The target is the archaeal cyclic pyranopterin monophosphate synthase MoaC.

Target sequence: MDAIIDISNKPKIKRKAIATGLLLLSEESINKINDGKTKKGDVLEASTIASIQAIKETSRMIPHCHNIPIEGSKVDWSVEESGLRCTVSVITNWNTGVEMEALCGVSNGLLCALDMLKYIEKDSKGQYPETKITDIRVVEKIKY

Starting minibinder sequence: GPIDELRDVVDDIADAYKKLDKAFKKQKGKNSLAIRNKVTEFKIKLNLYQEILEEVEAEGDEEVAEEFMDEFQGTLDAINDFYNKYFAQ

Predicted structure:
């Protein structure tokens, strides 16, 4: 079986992928994000940096992924009623897509946000009863 | 031409999404997480399609505009179908 699929015969074209995911959070966490009063600093700034790092490190984390040059990315945050949504787009000009890079960006961005907010989310028993990462998915892949 | 036609579809998607979002917000508290996630997906697609349209318009690329037509129309249909299934009375 192929370890890394041979894509040498595929054309290099502009490709974009967009992925999204949701971190379910308590109302208190959402309020603290909105007020800018989180203990470990700006959650969204730090989590954006974590997302960017993961986008660039995808082939090192996911062993069957090709090493793909990243030519652009966006990391967008939306505070929803039930939590924090991360949406990541990635652009390349290459002979395979960047959906895994978008997914890794979402995943690690949300993990960073969770880590920075867990001191709020922890209940009296040390558990995280309401905190959940969910709805991680590729929204769309675009080939130009 | 195809760019003009694609712009018209994006405008229709924007209008369909606006109608959906209005109905969705009117039912606040009654919508499941699954419904909310789908409405969010349509918003993300609308924003993406607006970006693609801007890129296509800037390049004058009529062939690329034609290639995207089926996908954009499919999303318009999906928004309208979703609205009719969950929010039409």

All structures and changes in binding described here were predicted by computation, and none was measured.

## Variant 1: I52P

The first substitution put proline in the binder's second helix, where I52 had rested against the target's I142. Predicted binding was greatly reduced, and the variant could not be placed on the target with confidence. Proline lacks the backbone NH needed for helical hydrogen bonding, so it probably distorted the helix as well as removing a hydrophobic contact.

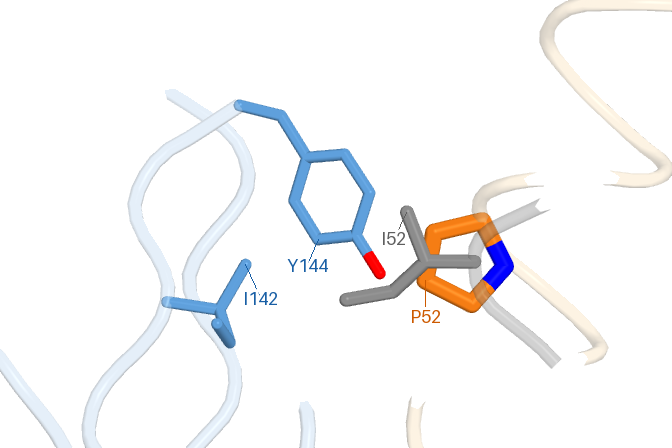
I52P laid onto the starting design's pose, with the old side chain gray, the new one orange, and target residues I142 and Y144 blue. In every panel, a dashed line is a polar contact in that particular model; only those that persist from model to model count as bonds in the text.

## Variant 2: E41W

In the same helix, E41 lay against the target's R137 and formed a salt bridge with it. With tryptophan there, predicted binding was weaker. The ring covered target R137 and V139, and binder K45 gained a salt bridge to target E140, but binder N37 lost its backbone hydrogen bond to R137. The bulky indole may have been awkward to accommodate.

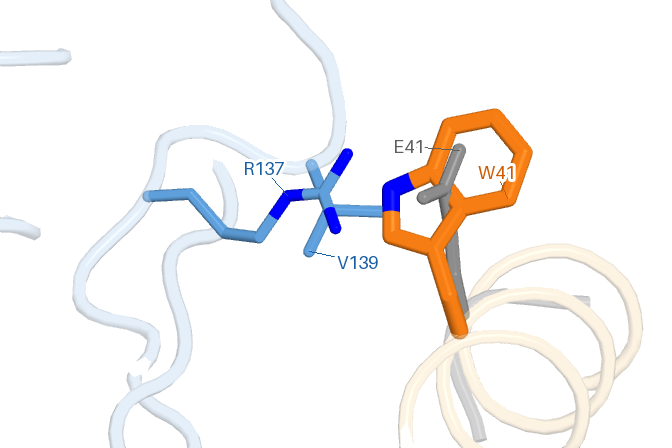
E41W beside target residues R137 and V139.

## Variant 3: E41F

Phenylalanine next replaced the same glutamate, the partner of target R137. Predicted binding was essentially unchanged. The contacts shifted much as with tryptophan; in addition, binder K38 approached the like-charged R137, and binder E55 lost its salt bridge to target K14. The salt bridge at position 41 thus appeared replaceable. The contacts did not explain why phenylalanine fared better, though its smaller size may have helped.

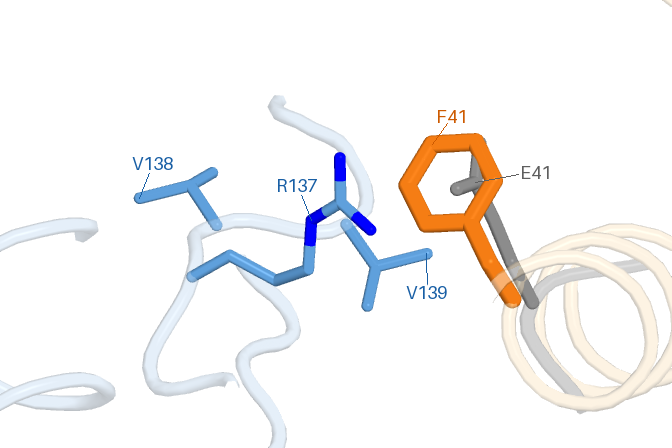
E41F with target residues R137, V138 and V139.

## Variant 4: E71R

This substitution reversed the charge of E71, in the binder's third helix, which had sat against the target's equally negative E140. Predicted binding was improved, and the variant became the current lead. Arginine formed a salt bridge with E140, hydrogen-bonded to the backbone of target K141 and touched target I142. Turning repulsion into attraction, with a side chain long enough to reach further along the strand, was the likely benefit.

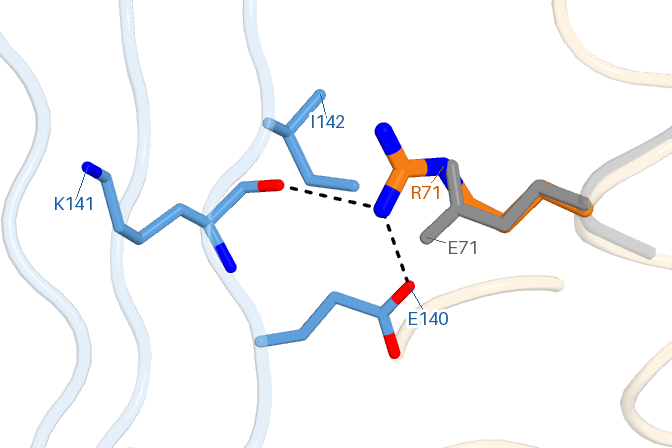
E71R with target residues E140, K141 and I142.

## Variant 5: N37K, I44N, L48F and F68V

Four binder residues changed together. N37 had contacted the target's R85, D135 and R137; I44 had nestled among its I18, T20, T87 and V139; L48 had touched its E140 and I142; and F68 its I142 and Y144. The predicted effect was strongly negative, and no reliable binding arrangement emerged. Placing polar asparagine in the largely nonpolar site of I44 was a plausible cause, but no substitution was tested alone.

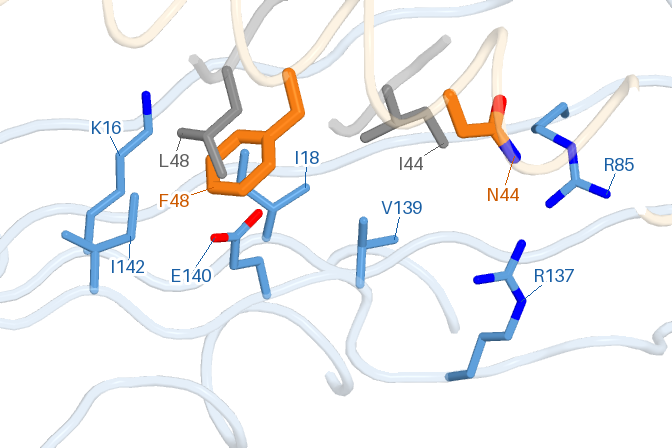
L48F and I44N amid target residues including I18, V139, E140 and I142.

## Variant 6: R36H

Histidine replaced binder R36, which had hydrogen-bonded to S82 in a target loop. The variant was predicted to bind about as tightly as the current lead and was not kept. Histidine instead lay against target E80 and hydrogen-bonded to it, apparently exchanging one polar contact for another of similar worth.

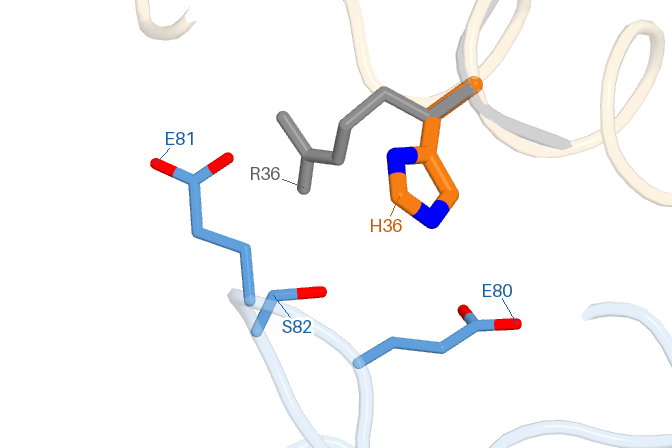
R36H near target residues E80, E81 and S82.

## Variant 7: I52G

Glycine removed the side chain with which binder I52 had touched target I142. Predicted binding was much weaker. Position 52 made no lasting contact, binder E55 lost its salt bridge to target K16, and binder R71 let go of target K141 and I142. Glycine probably both left a gap and loosened the helix, which would explain why the losses spread.

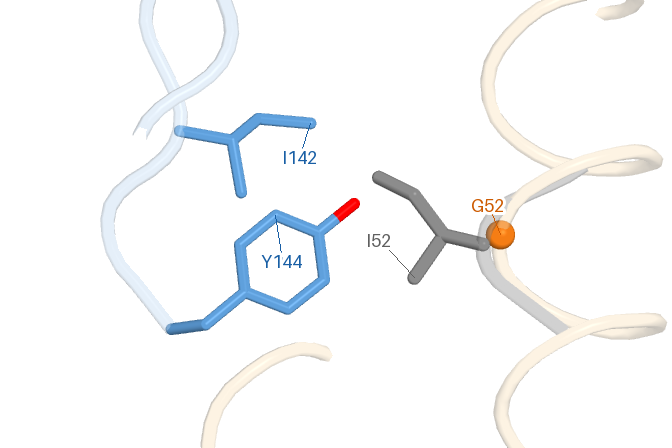
I52G opposite target residues I142 and Y144.

## Variant 8: N37H

Binder N37, here changed to histidine, had hydrogen-bonded to the target's R85, rested on its D135 and made a backbone hydrogen bond with its R137. Predicted binding was reduced. Histidine kept the backbone bond but hydrogen-bonded to D135 instead of R85. Nearby, binder T40 lost a hydrogen bond to target E80, and binder E41 its packing against R137. The compact amide seemed to fit this polar network better than the ring.

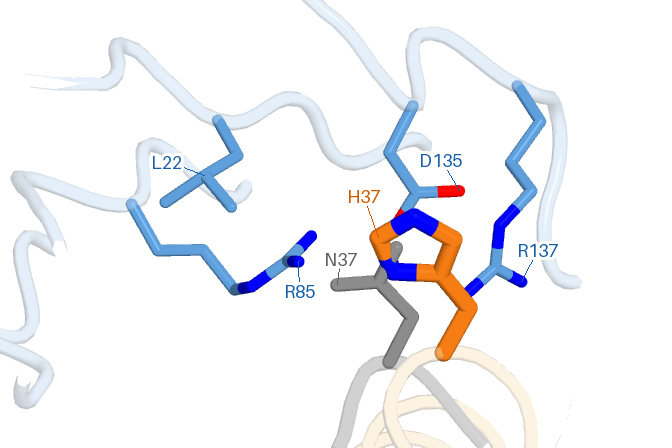
N37H with target residues L22, R85, D135 and R137.

## Variant 9: K45Y

In the current lead, K45 lay across target V139 and formed a salt bridge with target E140. Tyrosine at this position greatly reduced predicted binding. It touched both residues and hydrogen-bonded to the V139 backbone, but the charge pair was gone, and binder Y49 no longer packed against E140. The new contacts apparently could not replace a flexible, positive side chain beside that glutamate.

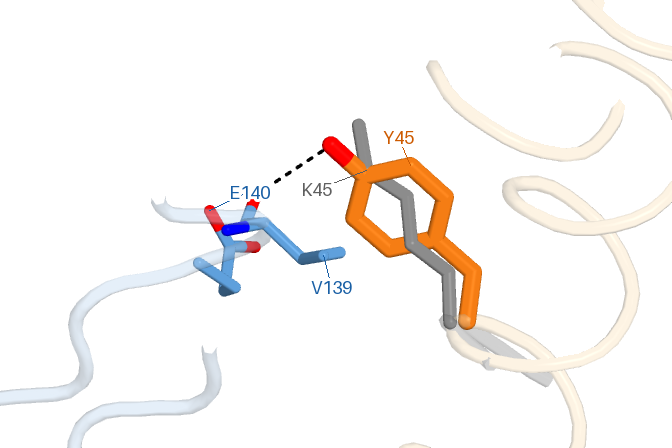
K45Y against target residues V139 and E140.

## Variant 10: N37H, T40S, E55W and F68Q

N37H returned, at the binder position facing target R85, with three other substitutions. T40 had contacted the target's E80 and R85, E55 had paired with its K14 and K16 and hydrogen-bonded to its Y144, and F68 had covered its I142 and Y144. The variant was predicted to bind far more weakly.

Serine preserved the contacts of threonine, but histidine lost the bond to R85, tryptophan only leaned on Y144, and glutamine merely grazed target K143. Lost salt bridges and hydrophobic cover probably added to the cost already seen for N37H.

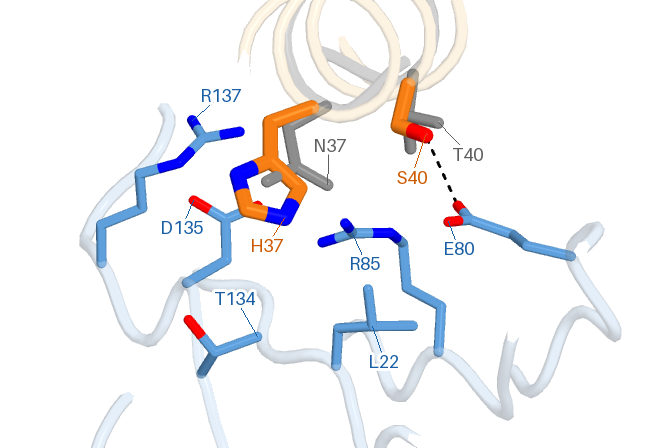
N37H and T40S among target residues including E80, R85, D135 and R137.

## Variant 11: T40S

T40S was then made alone, removing a methyl group from a binder residue that hydrogen-bonded to target E80 and touched target R85. The predicted effect was positive, and serine joined R71 in the current lead. Both contacts persisted, while target E81 gained a backbone hydrogen bond with binder G29 and packing from binder R36. The smaller side chain may have let the binder settle closer to this loop, a benefit hidden in the previous combination.

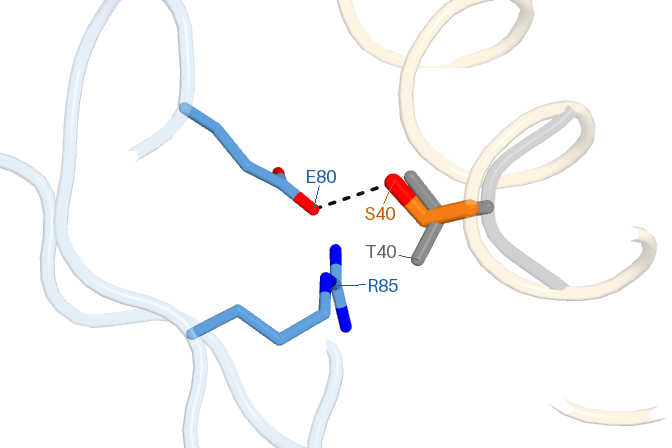
T40S with target residues E80 and R85.

## Variant 12: I52L, V64L, E67K and N84D

Of these binder residues, I52 had touched target I142, V64 had only brushed target Y144, and E67 and N84 had made no consistent contact. Predicted binding was stronger, and all four substitutions passed into the current lead.

L52 reached both I142 and Y144, L64 and binder E55 packed against Y144, and K67 hydrogen-bonded to the backbone of target K143 and Y144. D84 still had no steady partner. Closer enclosure of the target's terminal tyrosine was the likely gain, although no single substitution could be credited.

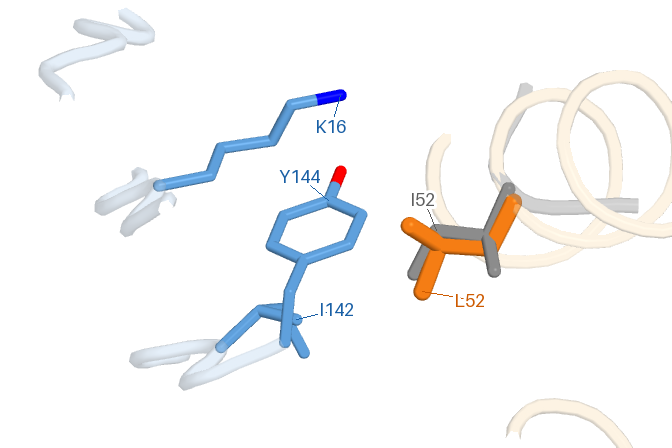
I52L with target residues K16, I142 and Y144.

## Variant 13: K28E

This substitution reversed the charge of K28, a binder loop residue that scarcely reached target E81. Predicted binding was effectively unchanged, and lysine was retained. Glutamate made equally marginal contact, suggesting that this position was too peripheral for its charge to matter.

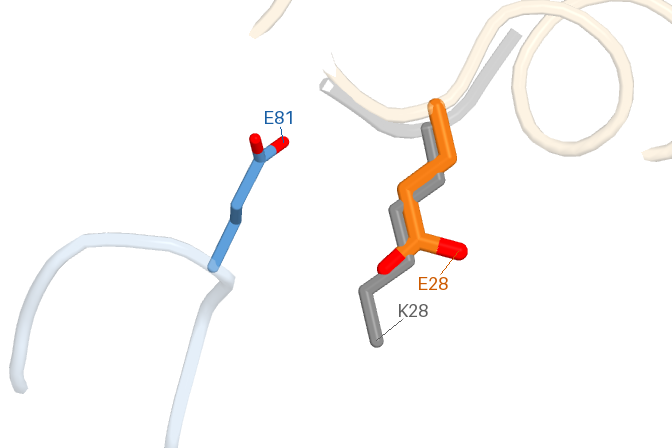
K28E near target residue E81.

## Variant 14: E51D

Aspartate shortened binder E51, which had formed salt bridges with the target's K16 and K74. The predicted effect was roughly neutral, and the current lead stood. D51 held neither lysine, so these bridges seemed to contribute little, as is common when water competes for surface charges.

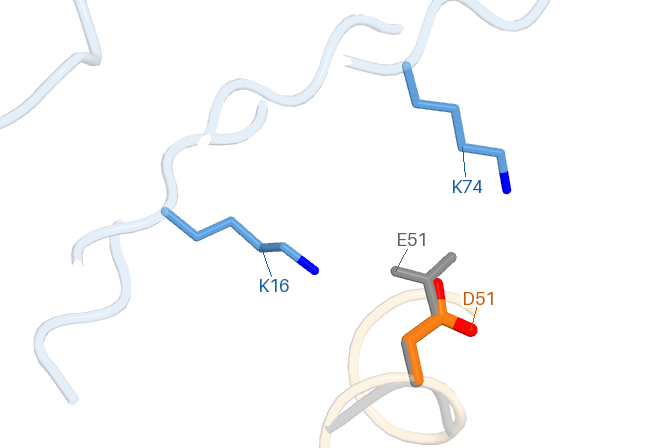
E51D with target residues K16 and K74.

## Variant 15: K28E, E41D, Y49L and E55L

Alongside the peripheral K28, this variant altered binder E41, paired with target R137; Y49, hydrogen-bonded to target E140; and E55, which engaged target K14, K16 and Y144. Predicted binding was sharply reduced. Aspartate maintained the R137 salt bridge, but L49 lost touch with the target and L55 kept only its packing against Y144. Since K28E alone had been neutral, the polar contacts lost at positions 49 and 55 were the likeliest causes, in unknown shares.

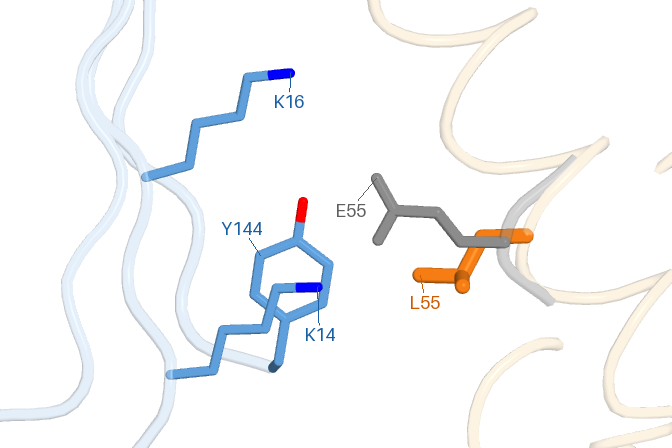
E55L with target residues K14, K16 and Y144.

## Variant 16: N37I, Y49K, L64I and R71Y

Before these substitutions, binder N37 had bonded to target R85 and R137, Y49 to target E140, and R71 to target E140 and K141, while L64 touched target Y144. The variant was predicted to bind much more weakly.

I37 lost both hydrogen bonds, whereas I64 still touched Y144. Y71 bonded to the backbone of target K143 but gave up the E140 salt bridge, and K49 formed one instead. Binder L52 and K67 also lost contacts near the target's terminus. Relocating the positive charge apparently did not offset the combined disruption.

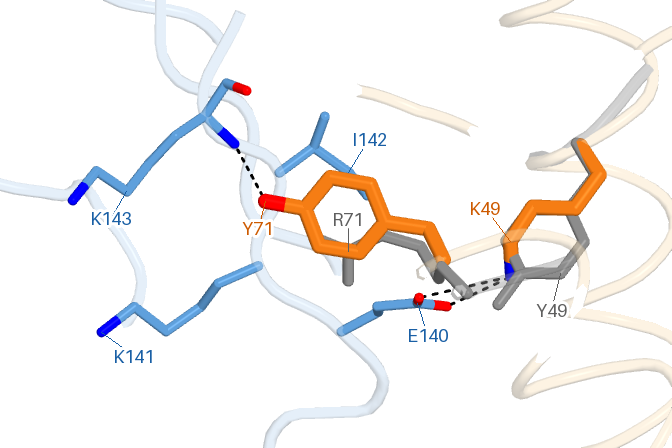
R71Y and Y49K along target residues E140, K141, I142 and K143.

## Variant 17: N37W, K45Y, L48W and L64M

Aromatic residues replaced binder N37, bonded to target R85 and R137; K45, paired with target E140; and L48, resting on target E140 and I142. Methionine replaced L64 beside target Y144. Predicted binding was far weaker.

W48 spread onto target K16 and I18, and M64 kept its contact, but W37 lost its hydrogen bonds and Y45 the salt bridge. K45Y had been very costly alone and might have sufficed here, leaving the value of the wider packing unknown.

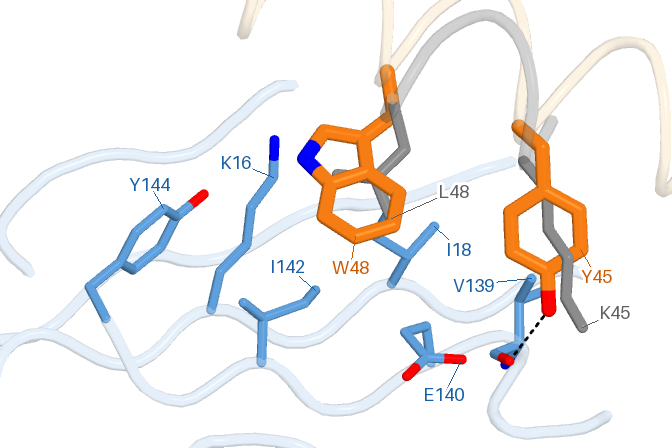
L48W and K45Y with target residues including K16, I18, V139, E140 and I142.

## Variant 18: N37R

Arginine replaced binder N37, which had hydrogen-bonded to target R85 and lain against the acidic target residue D135. The predicted effect was negative. Arginine gained a salt bridge to D135 and a hydrogen bond to target T134, but lost the R85 bond. Binder L33, R36 and E41 also lost packing against target L24, E81 and R137, respectively. As with histidine, a larger residue seemed to find new partners at its neighbours' expense.

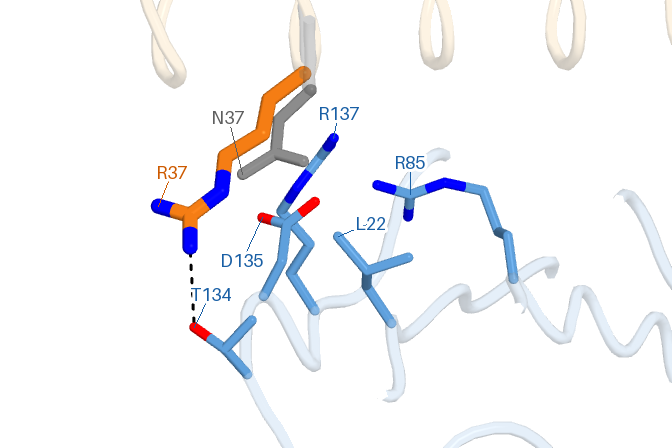
N37R with target residues L22, R85, T134, D135 and R137.

## The final design and what the predictions favor

The best design overall was variant 12, which carried T40S, I52L, V64L, E67K, E71R and N84D. It was predicted to bind far more tightly than the starting design, with a confidently modelled interface.

Final sequence: GPIDELRDVVDDIADAYKKLDKAFKKQKGKNSLAIRNKVSEFKIKLNLYQELLEEVEAEGDEELAEKFMDRFQGTLDAINDFYDKYFAQ

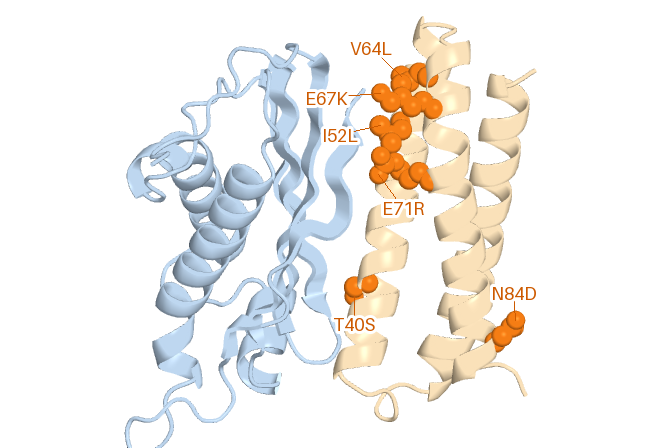
The final complex, with the target pale blue, the binder pale orange and side chains that differ from the start as orange spheres.

The predictions favor intact helices that lay hydrophobic side chains across the target's strands: binder I44 against target I18 and V139, and binder L48, L52, L64 and F68 around target I142 and Y144. Around target E140 they favor positive residues at binder positions 45 and 71, with Y49 supplying a hydrogen bond. Binder E55 pairs with target K14 and K16, and binder K67 holds the target's terminal backbone. Of these positions, only 45, 52 and 71 were tested singly.

Near target E80 and R85, the predictions favor small polar residues, asparagine at binder position 37 and serine at 40. Binder positions 28, 36 and 51 tolerated the substitutions tried, and 41 accepted phenylalanine. The predictions argue against proline or glycine at 52, larger residues at 37, tryptophan at 41, tyrosine at 45 and a negative charge at 71.